The target is an NYN domain-containing protein from Mycobacteriaceae.

Target sequence: MRTKGLKARTVHLVDLENVVGSGHVTELAARRVRAVYMGTGVVAPDDHVIVGVSHHNLLAAGYGWPDAGLRVRSGADGADLVLQEVMTTENLEGRFGAAILVTGDGGFAHSVAALTGRGLPLGVIAPKGRLSAALRLAASAAREIAFTPGVNTSWSA

Starting binder sequence: SKQDFLDFLGENAEGFTMAVDFIKKRMLVKAPSGKTKDFDIASILSDDFVKSDPNFIKIQEYILENK

Structure prediction before any mutation:
């Protein structure tokens, strides 16, 4: 632990395309994921939210979630690769007291294990029913939430 | 500038990364070669560019076509 008794801010790493369940993200879908995630109360005021997307979703993610730090990578699997680059190269364990990775994709398991091995507690939040076994085993904690807003908000249909 | 951004993407489309902040309107673009270029995205994503400029459509299509 870095320091006892200090509030440690958390970095949140959001795999937006995985959460949406599509390689094509609309601004509306990004706004809805943002509303759900921020509504959980897990993001403290001083926390950092990083959203990773492939390059073709840059504008949708940026306009839909403008208060996030956006990381964009071109090429195949761009969103996964760019978030893993953040996890390996941005010294998160020296800058934050904890991390939350928002994805169900087991392809992150190695990066999760490496980051926790460097001393950063890391929780995983996955879309309901989509948490990989590899992530559950690698993470310090794991939970699932529904990212589909309730259908009872009929005025928005 | 818009043209500088388009030129940089056109020569560095494969494997580039960006760190973008829509509140601060800053963007750092990094090519696979390691070359970086910093842009003020307000000059790229201004209302005039976004709403009516056909080059904005080209930027989105170019980005989508150059995975």
């Amino acid at each position: 632990m870095r320091t006892k008794g200090l509030k440690a801010r958390t970095v949140h790493l959001v795999d937006l395309e995985n959460v949406v369940g599509s390689g094509h993200v609309t601004e509306l879908a990004a706004r809805r994921v943002r509303a759900v995630y921020m509504g959980t109360g897990v993001v403290a005021p001083d926390d950092h939210v990083i959203v990773g997307v492939s390059h073709h979703n840059l504008l949708a993610a940026g306009y839909g979630w403008p208060d996030a730090g956006l990381r964009v990578r071109s090429g195949a699997d761009g969103a996964d690769l760019v978030l893993q680059e953040v996890m390996t190269t941005e010294n998160l364990e020296g800058r934050f007291g904890a991390a939350i990775l928002v994805t169900g994709d087991g392809g992150f398991a190695h990066s999760v294990a490496a980051l926790t091995g460097r001393g950063l507690p890391l929780g995983v939040i996955a879309p309901k029913g989509r948490l990989s076994a590899a992530l559950r085993l690698a993470a310090s904690a794991a939970r699932e939430i529904a990212f589909t807003p309730g259908v009872n908000t009929s005025w928005s249909a | 500038s818009k043209q500088d951004f388009l030129d940089f993407l056109g020569e560095n489309a494969e494997g580039f990364t960006m760190a973008v902040d829509f509140i601060k309107k800053r963007m750092l673009v990094k090519a696979p070669s390691g070359k970086t270029k910093d842009f003020d995205i307000a000059s790229i994503l201004s209302d005039d560019f976004v709403k009516s400029d056909p080059n904005f459509i080209k930027i989105q299509e170019y980005i989508l076509e150059n995975k």

Every structure and outcome here is computed rather than measured, with each effect judged by comparing predicted interfaces.

The first round makes Glu14Arg, Phe22Met and Ile23Leu in the binder's loops, and predicted affinity is lower. In the starting design, Phe22 lies against target Leu58, Gly62, Tyr63, Pro66 and Leu70, Ile23 rests on target Pro66, and Glu14 grazes target Ser74. The variant cannot be placed reliably. Flexible methionine may fill that largely nonpolar patch less well than a flat ring, though the changes are not separated. The starting design remains the incumbent, the best so far.

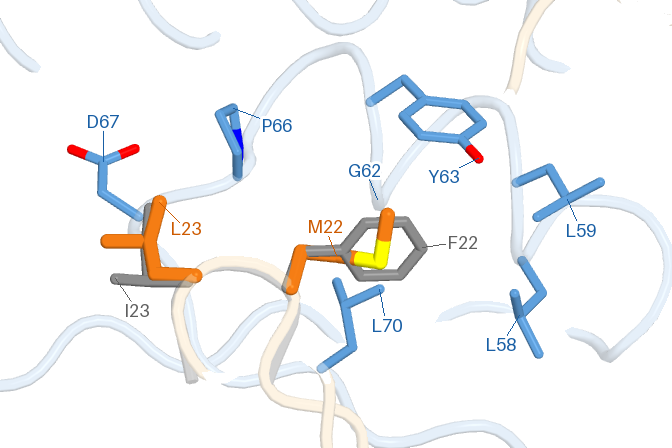
Phe22Met and Ile23Leu near target Leu58, Tyr63, Pro66 and Leu70, with old side chains gray, new ones orange and target residues blue. In every panel, a dashed line is a polar contact in that particular model; the description keeps to bonds found in a majority of the models.

Met18Leu, Val20Lys and Ile23Tyr come next, and the calculation strongly disfavors them. Met18 and Val20 belong to the binder's first strand, which pairs with a target strand through backbone hydrogen bonds to Val72 and Leu70. They also make nonpolar contacts with those residues, and Met18 reaches target Leu58. The variant has no dependable binding position, perhaps because lysine brings a charge into these greasy surroundings.

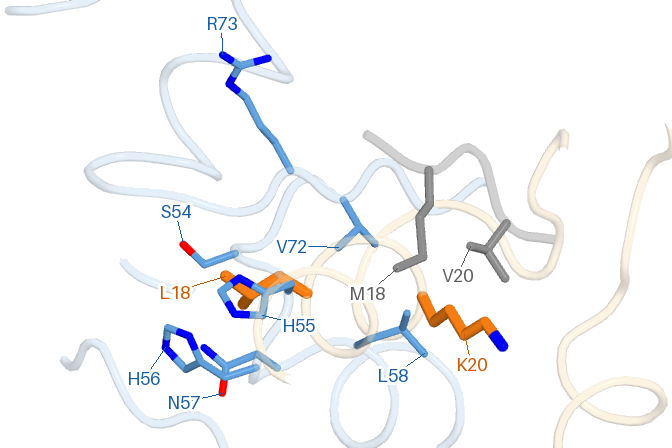
Val20Lys and Met18Leu, overlaid on the earlier pose near target Leu58, Val72 and Arg73.

Round three introduces Glu61Asp and Asn66Asp in the binder's second helix and is predicted to be highly advantageous. Neither position holds a lasting contact with the target, before or after. Elsewhere, binder Gly15 gains a backbone-to-backbone hydrogen bond with target Ser74, while Phe16 and Met18 stop leaning on target Ser74 and Leu58, respectively. These small shifts do not clearly explain the gain. The variant becomes the incumbent.

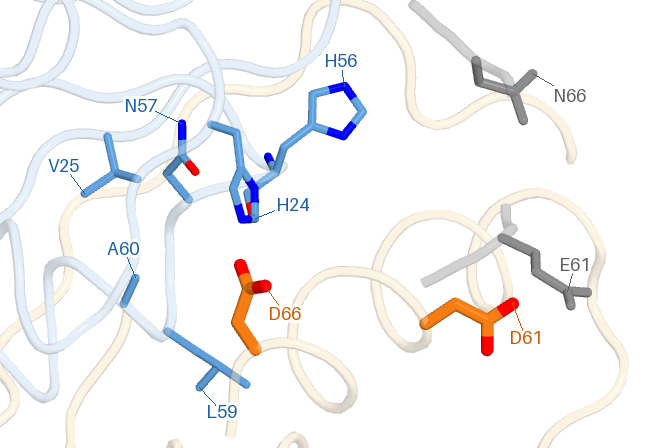
Asn66Asp and Glu61Asp, with the old binder overlaid on the new pose, near target His56, Asn57 and Leu59.

With Val20Tyr, Tyr62His and Lys67Tyr, predicted affinity is much lower, and the placement becomes uncertain. Of the three original residues, only Val20 engages the target, at Leu70. A bulky ring there could crowd the paired strands, which would fit the earlier result with long lysine, although neither was tried alone.

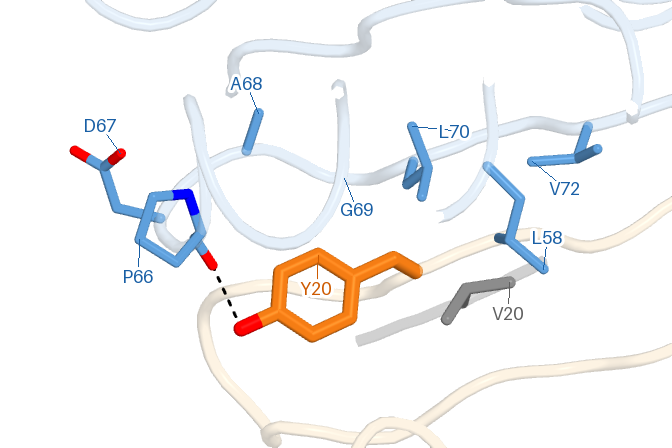
Val20Tyr beside target Leu58, Pro66, Leu70 and Val72.

Round five reverses one accepted change with Asp66Asn, which is predicted to be damaging. Neither side chain stays in touch with the target. The comparison shows that aspartate is preferred here, but the contacts do not say why, and the incumbent keeps it.

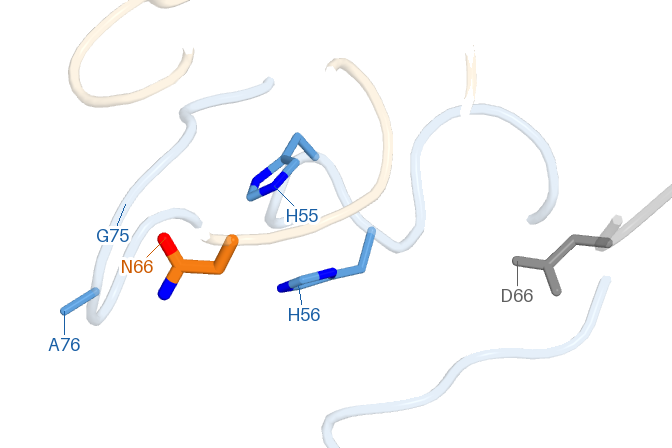
Asp66Asn, with the old binder overlaid on the new pose, near target His55, His56 and Gly75.

Gly15Lys, on its own, is heavily disfavored by the calculation. Gly15 begins the binder's first strand and hydrogen bonds through its backbone to target Ser74, whereas the lysine variant finds no convincing fit. Glycine allows close approach and unusual backbone angles, and this spot may need either.

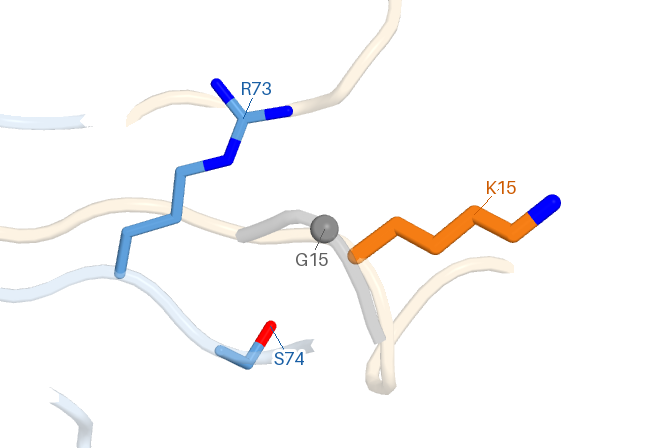
Gly15Lys next to target Arg73 and Ser74.

Round seven pairs Thr17Arg with Tyr62Thr, and predicted affinity falls sharply. Thr17, on the binder's first strand, sits against target Arg73 and Val82, while binder Tyr62 has no regular partner on the target. The variant cannot be positioned with confidence. Threonine is compact and suits a strand, whereas arginine may be too long and would put a positive charge beside target Arg73.

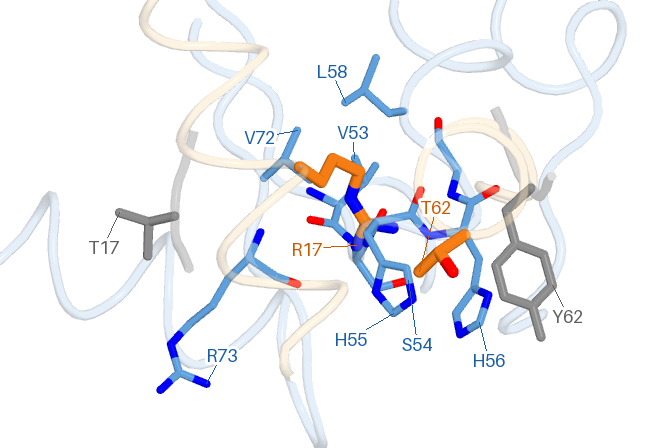
Thr17Arg and Tyr62Thr, overlaid on the earlier pose near target His55, Leu58, Val72 and Arg73.

Gly15Gln with Thr17Tyr is predicted to be severely damaging. Both changes enlarge small strand residues that met target Ser74, Arg73 and Val82, and no reliable complex emerges. Since neither newcomer is charged, size looks like a better explanation than charge alone.

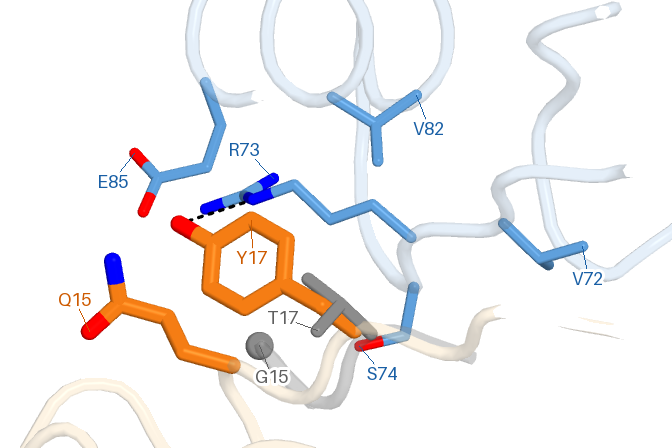
Thr17Tyr and Gly15Gln near target Arg73, Ser74, Val82 and Glu85.

The calculation disfavors Glu65Lys, the change in round nine. This position on the binder's second helix makes no persistent target contact with either residue, so the contacts offer no explanation. As at position 66, a negative charge is preferred, hinting at an effect on the helix or on longer-range electrostatics.

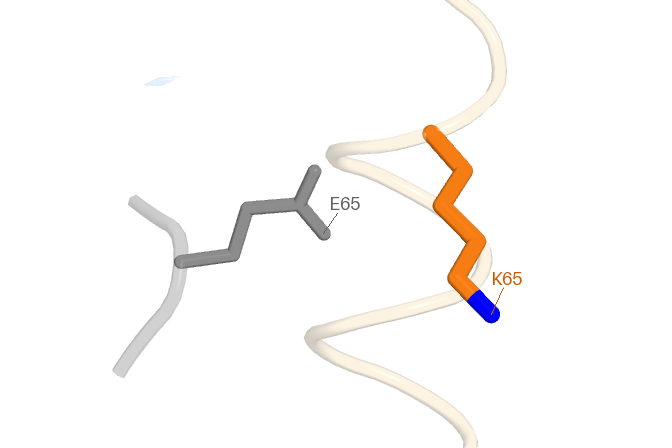
Glu65Lys, with the old binder overlaid on the new pose and no target residue close enough to draw.

Round ten combines Thr17Met, Ile63Met and Leu64Val, giving far lower predicted affinity. Met17 keeps target Arg73 but trades Val82 for Glu85. Met63 newly reaches target Ser74, as does the side of Phe16, while position 64 remains uninvolved. Meanwhile, binder Ala13 and Gly15 each give up a backbone hydrogen bond to that serine. The added packing apparently does not repay the disturbance along the strand.

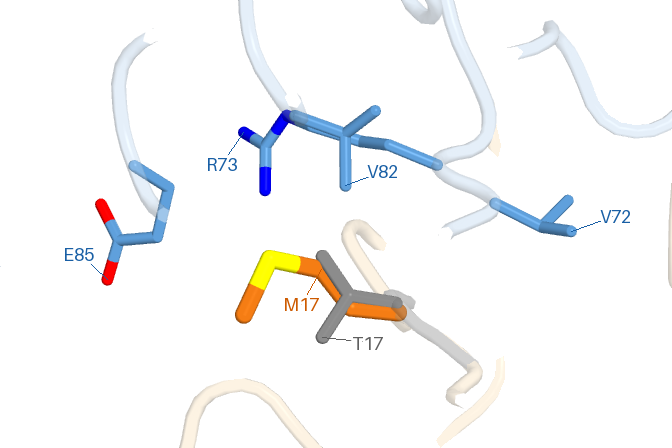
Thr17Met among target Val72, Arg73, Val82 and Glu85.

Gly15Glu and Lys30Asn together are strongly disfavored by the calculation, leaving the binding position unresolved. Lys30, on the binder's second strand, formed a salt bridge with target Glu85 that neutral asparagine cannot reproduce. Replacing Gly15 could account for the result by itself, however, so the bridge's worth remains unknown.

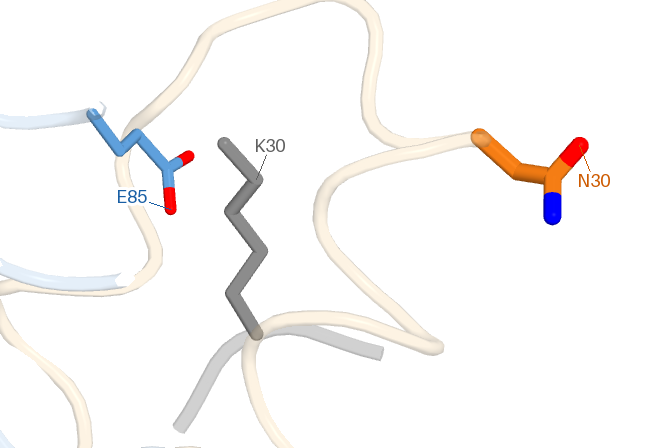
Lys30Asn, overlaid on the earlier pose beside target Glu85.

In round twelve, Leu45Gln raises predicted affinity greatly. This binder loop residue leaves target Leu59 and forms a backbone hydrogen bond to target Tyr63 as the whole binder shifts. Lys2 and Leu6 of its first helix now cover Leu59, and Lys2 also hydrogen bonds to Tyr63, while Ala13 and Gly15 release target Ser74. The benefit seems to come from the new seating more than from glutamine's amide. This variant is the new incumbent.

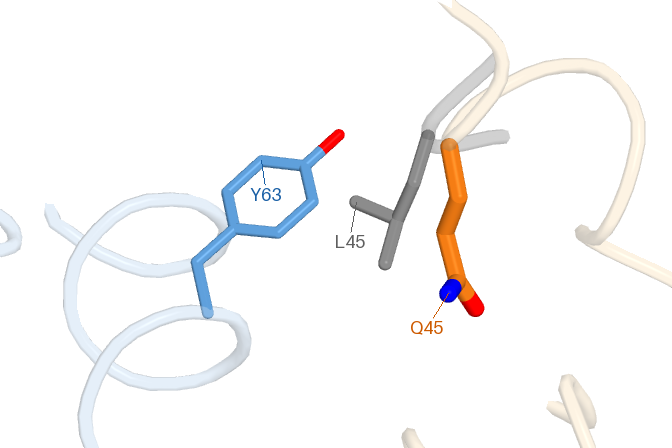
Leu45Gln beside target Tyr63, with the old binder overlaid on the new pose.

Leu6Gly, Glu14Lys and Phe22Tyr follow and are predicted to be very damaging. Gly6 loses target Leu59 and only brushes target His55 and His56. Tyr22 keeps target Gly62 and Pro66 and adds Leu70, but leaves Leu59 and Tyr63, while position 14 stays marginal. The hydrogen bond to Tyr63 passes from binder Lys2 to the backbone of Ser46. Uncovering Leu59 is a plausible cost, and glycine may also loosen the helix.

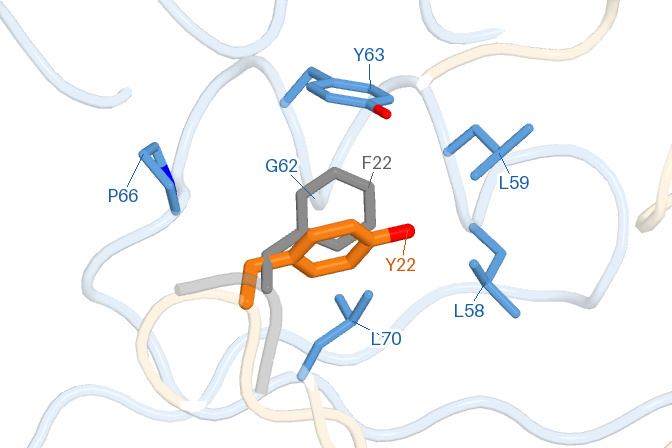
Phe22Tyr among target Leu58, Leu59, Gly62, Tyr63, Pro66 and Leu70.

Round fourteen brings Gly10Ala and Met18Ile, which are predicted to be tolerated, with essentially no difference. Ile18 preserves both the backbone pairing and the packing with target Val72, as suits a nonpolar, strand-friendly residue. In the binder's first helix, Ala10 settles against target His55 as Leu9 leaves it. Binder Thr17 exchanges packing with target Arg73 and Val82 for hydrogen bonds to Arg73 and Glu85. The trades appear to cancel, and the incumbent stands.

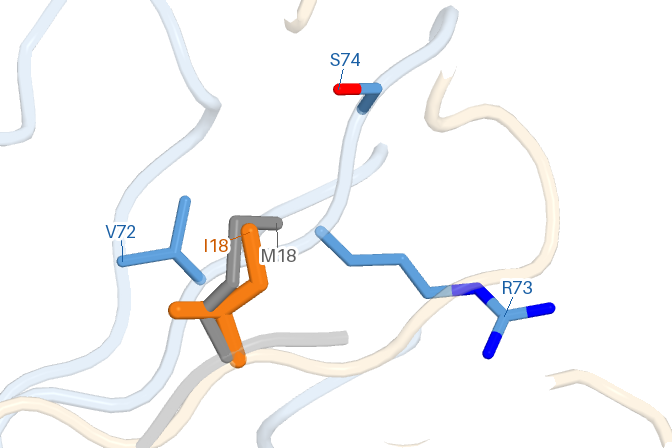
Met18Ile alongside target Val72, Arg73 and Ser74.

Predicted affinity is much lower after Gln45Met. Methionine drops the backbone bond to target Tyr63 and lies against target Leu59, from which binder Lys2 and Leu6 withdraw. Lys2 also loses Tyr63, and backbone bonds to target Ser74 return. The contacts resemble those before round twelve, supporting the idea that the seating is what matters.

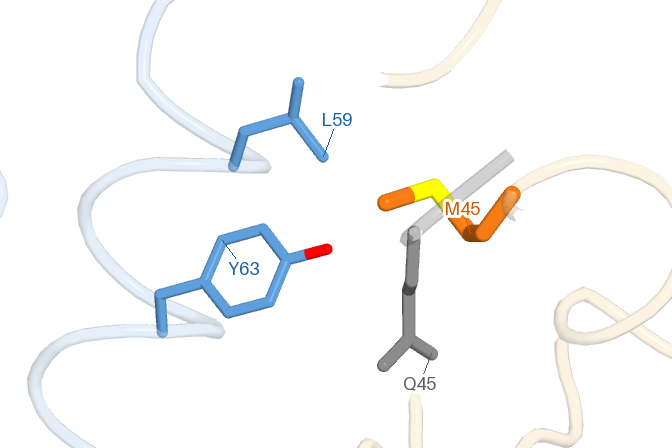
Gln45Met near target Leu59 and Tyr63.

Round sixteen makes Gln45Leu, Lys51Ala and Asp61Glu, a set favored by the calculation. This time Leu45 retains the backbone bond to target Tyr63, so glutamine is not required for it. Positions 51 and 61 stay clear of sustained target contact, and binder Leu9 slips off target His55. The contacts do not explain the improvement, and no single change can be credited. All three pass into the incumbent.

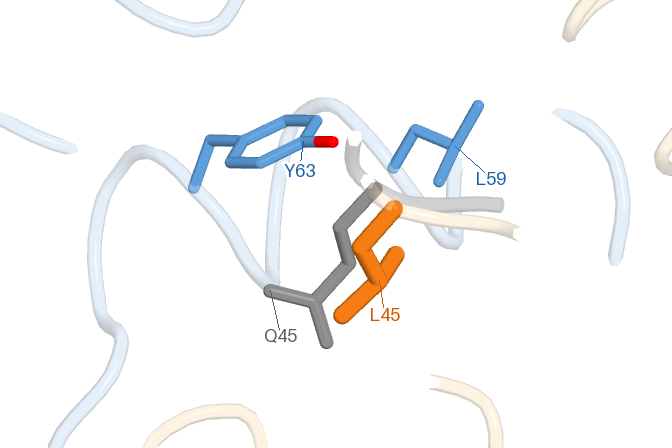
Gln45Leu near target Leu59 and Tyr63.

Leu6Ser with Ile23Asp is predicted to be damaging. Ser6 merely skims target Leu59, where leucine packed, and Asp23 has only glancing contact with target Pro66 and Asp67, although binder Leu9 regains target His55. Both changes put polar groups where hydrocarbon met hydrocarbon, and aspartate may also be repelled by Asp67.

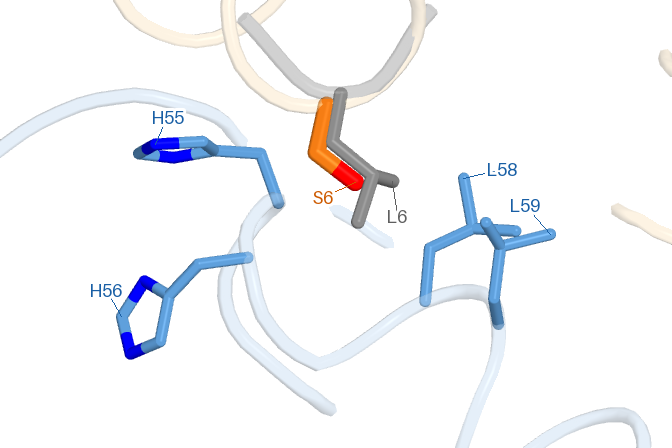
Leu6Ser near target His55, His56, Leu58 and Leu59.

The best design overall is the incumbent from round sixteen: SKQDFLDFLGENAEGFTMAVDFIKKRMLVKAPSGKTKDFDIASILSDDFVASDPNFIKIQEYILEDK

Its interface is confidently modelled, and its predicted affinity is far higher than at the start. Because positions 45 and 61 have reverted, it differs only by Lys51Ala and Asn66Asp, neither of which consistently touches the target.

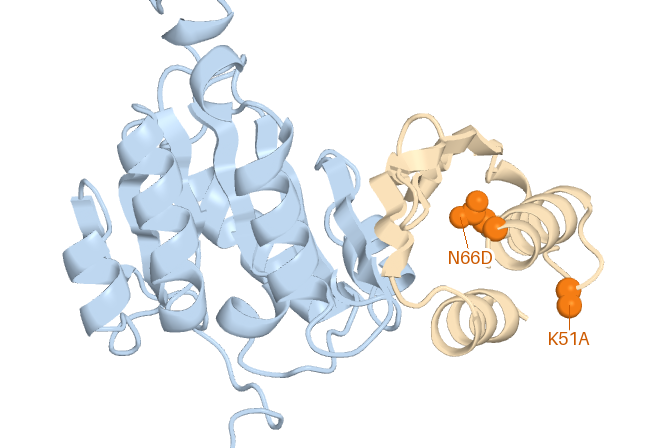
The final complex, with the target pale blue, the binder pale orange and side chains that differ from the start as orange spheres.

Against this target, the predictions favor a binder strand whose backbone pairs with target Leu70 and Val72. It is best furnished with compact threonine at 17 facing target Arg73 and Val82, methionine or isoleucine at 18, and small, nonpolar valine at 20. Glycine at 15 is strongly preferred, though it was tested only in the earlier seating.

Beside the strand, the predictions favor nonpolar cover. Binder Phe22 spans the patch from target Leu58 to Leu70, Ile23 meets target Pro66, and Phe5, Leu6 and Lys2 cover target Leu58 and Leu59. Polar links complete the interface, running from the backbones of binder residues 45 and 9 to target Tyr63 and Ser74, and from binder Lys30 to target Glu85. Acidic residues at binder positions 65 and 66 are preferred despite lacking direct partners.

The calculations argue against long or bulky side chains at binder positions 15, 17 and 20, tiny or polar ones at 6, aspartate at 23, methionine at 45, and replacing Phe22. Apart from positions 15 and 45, these warnings rest on combined changes and are less certain for any one residue.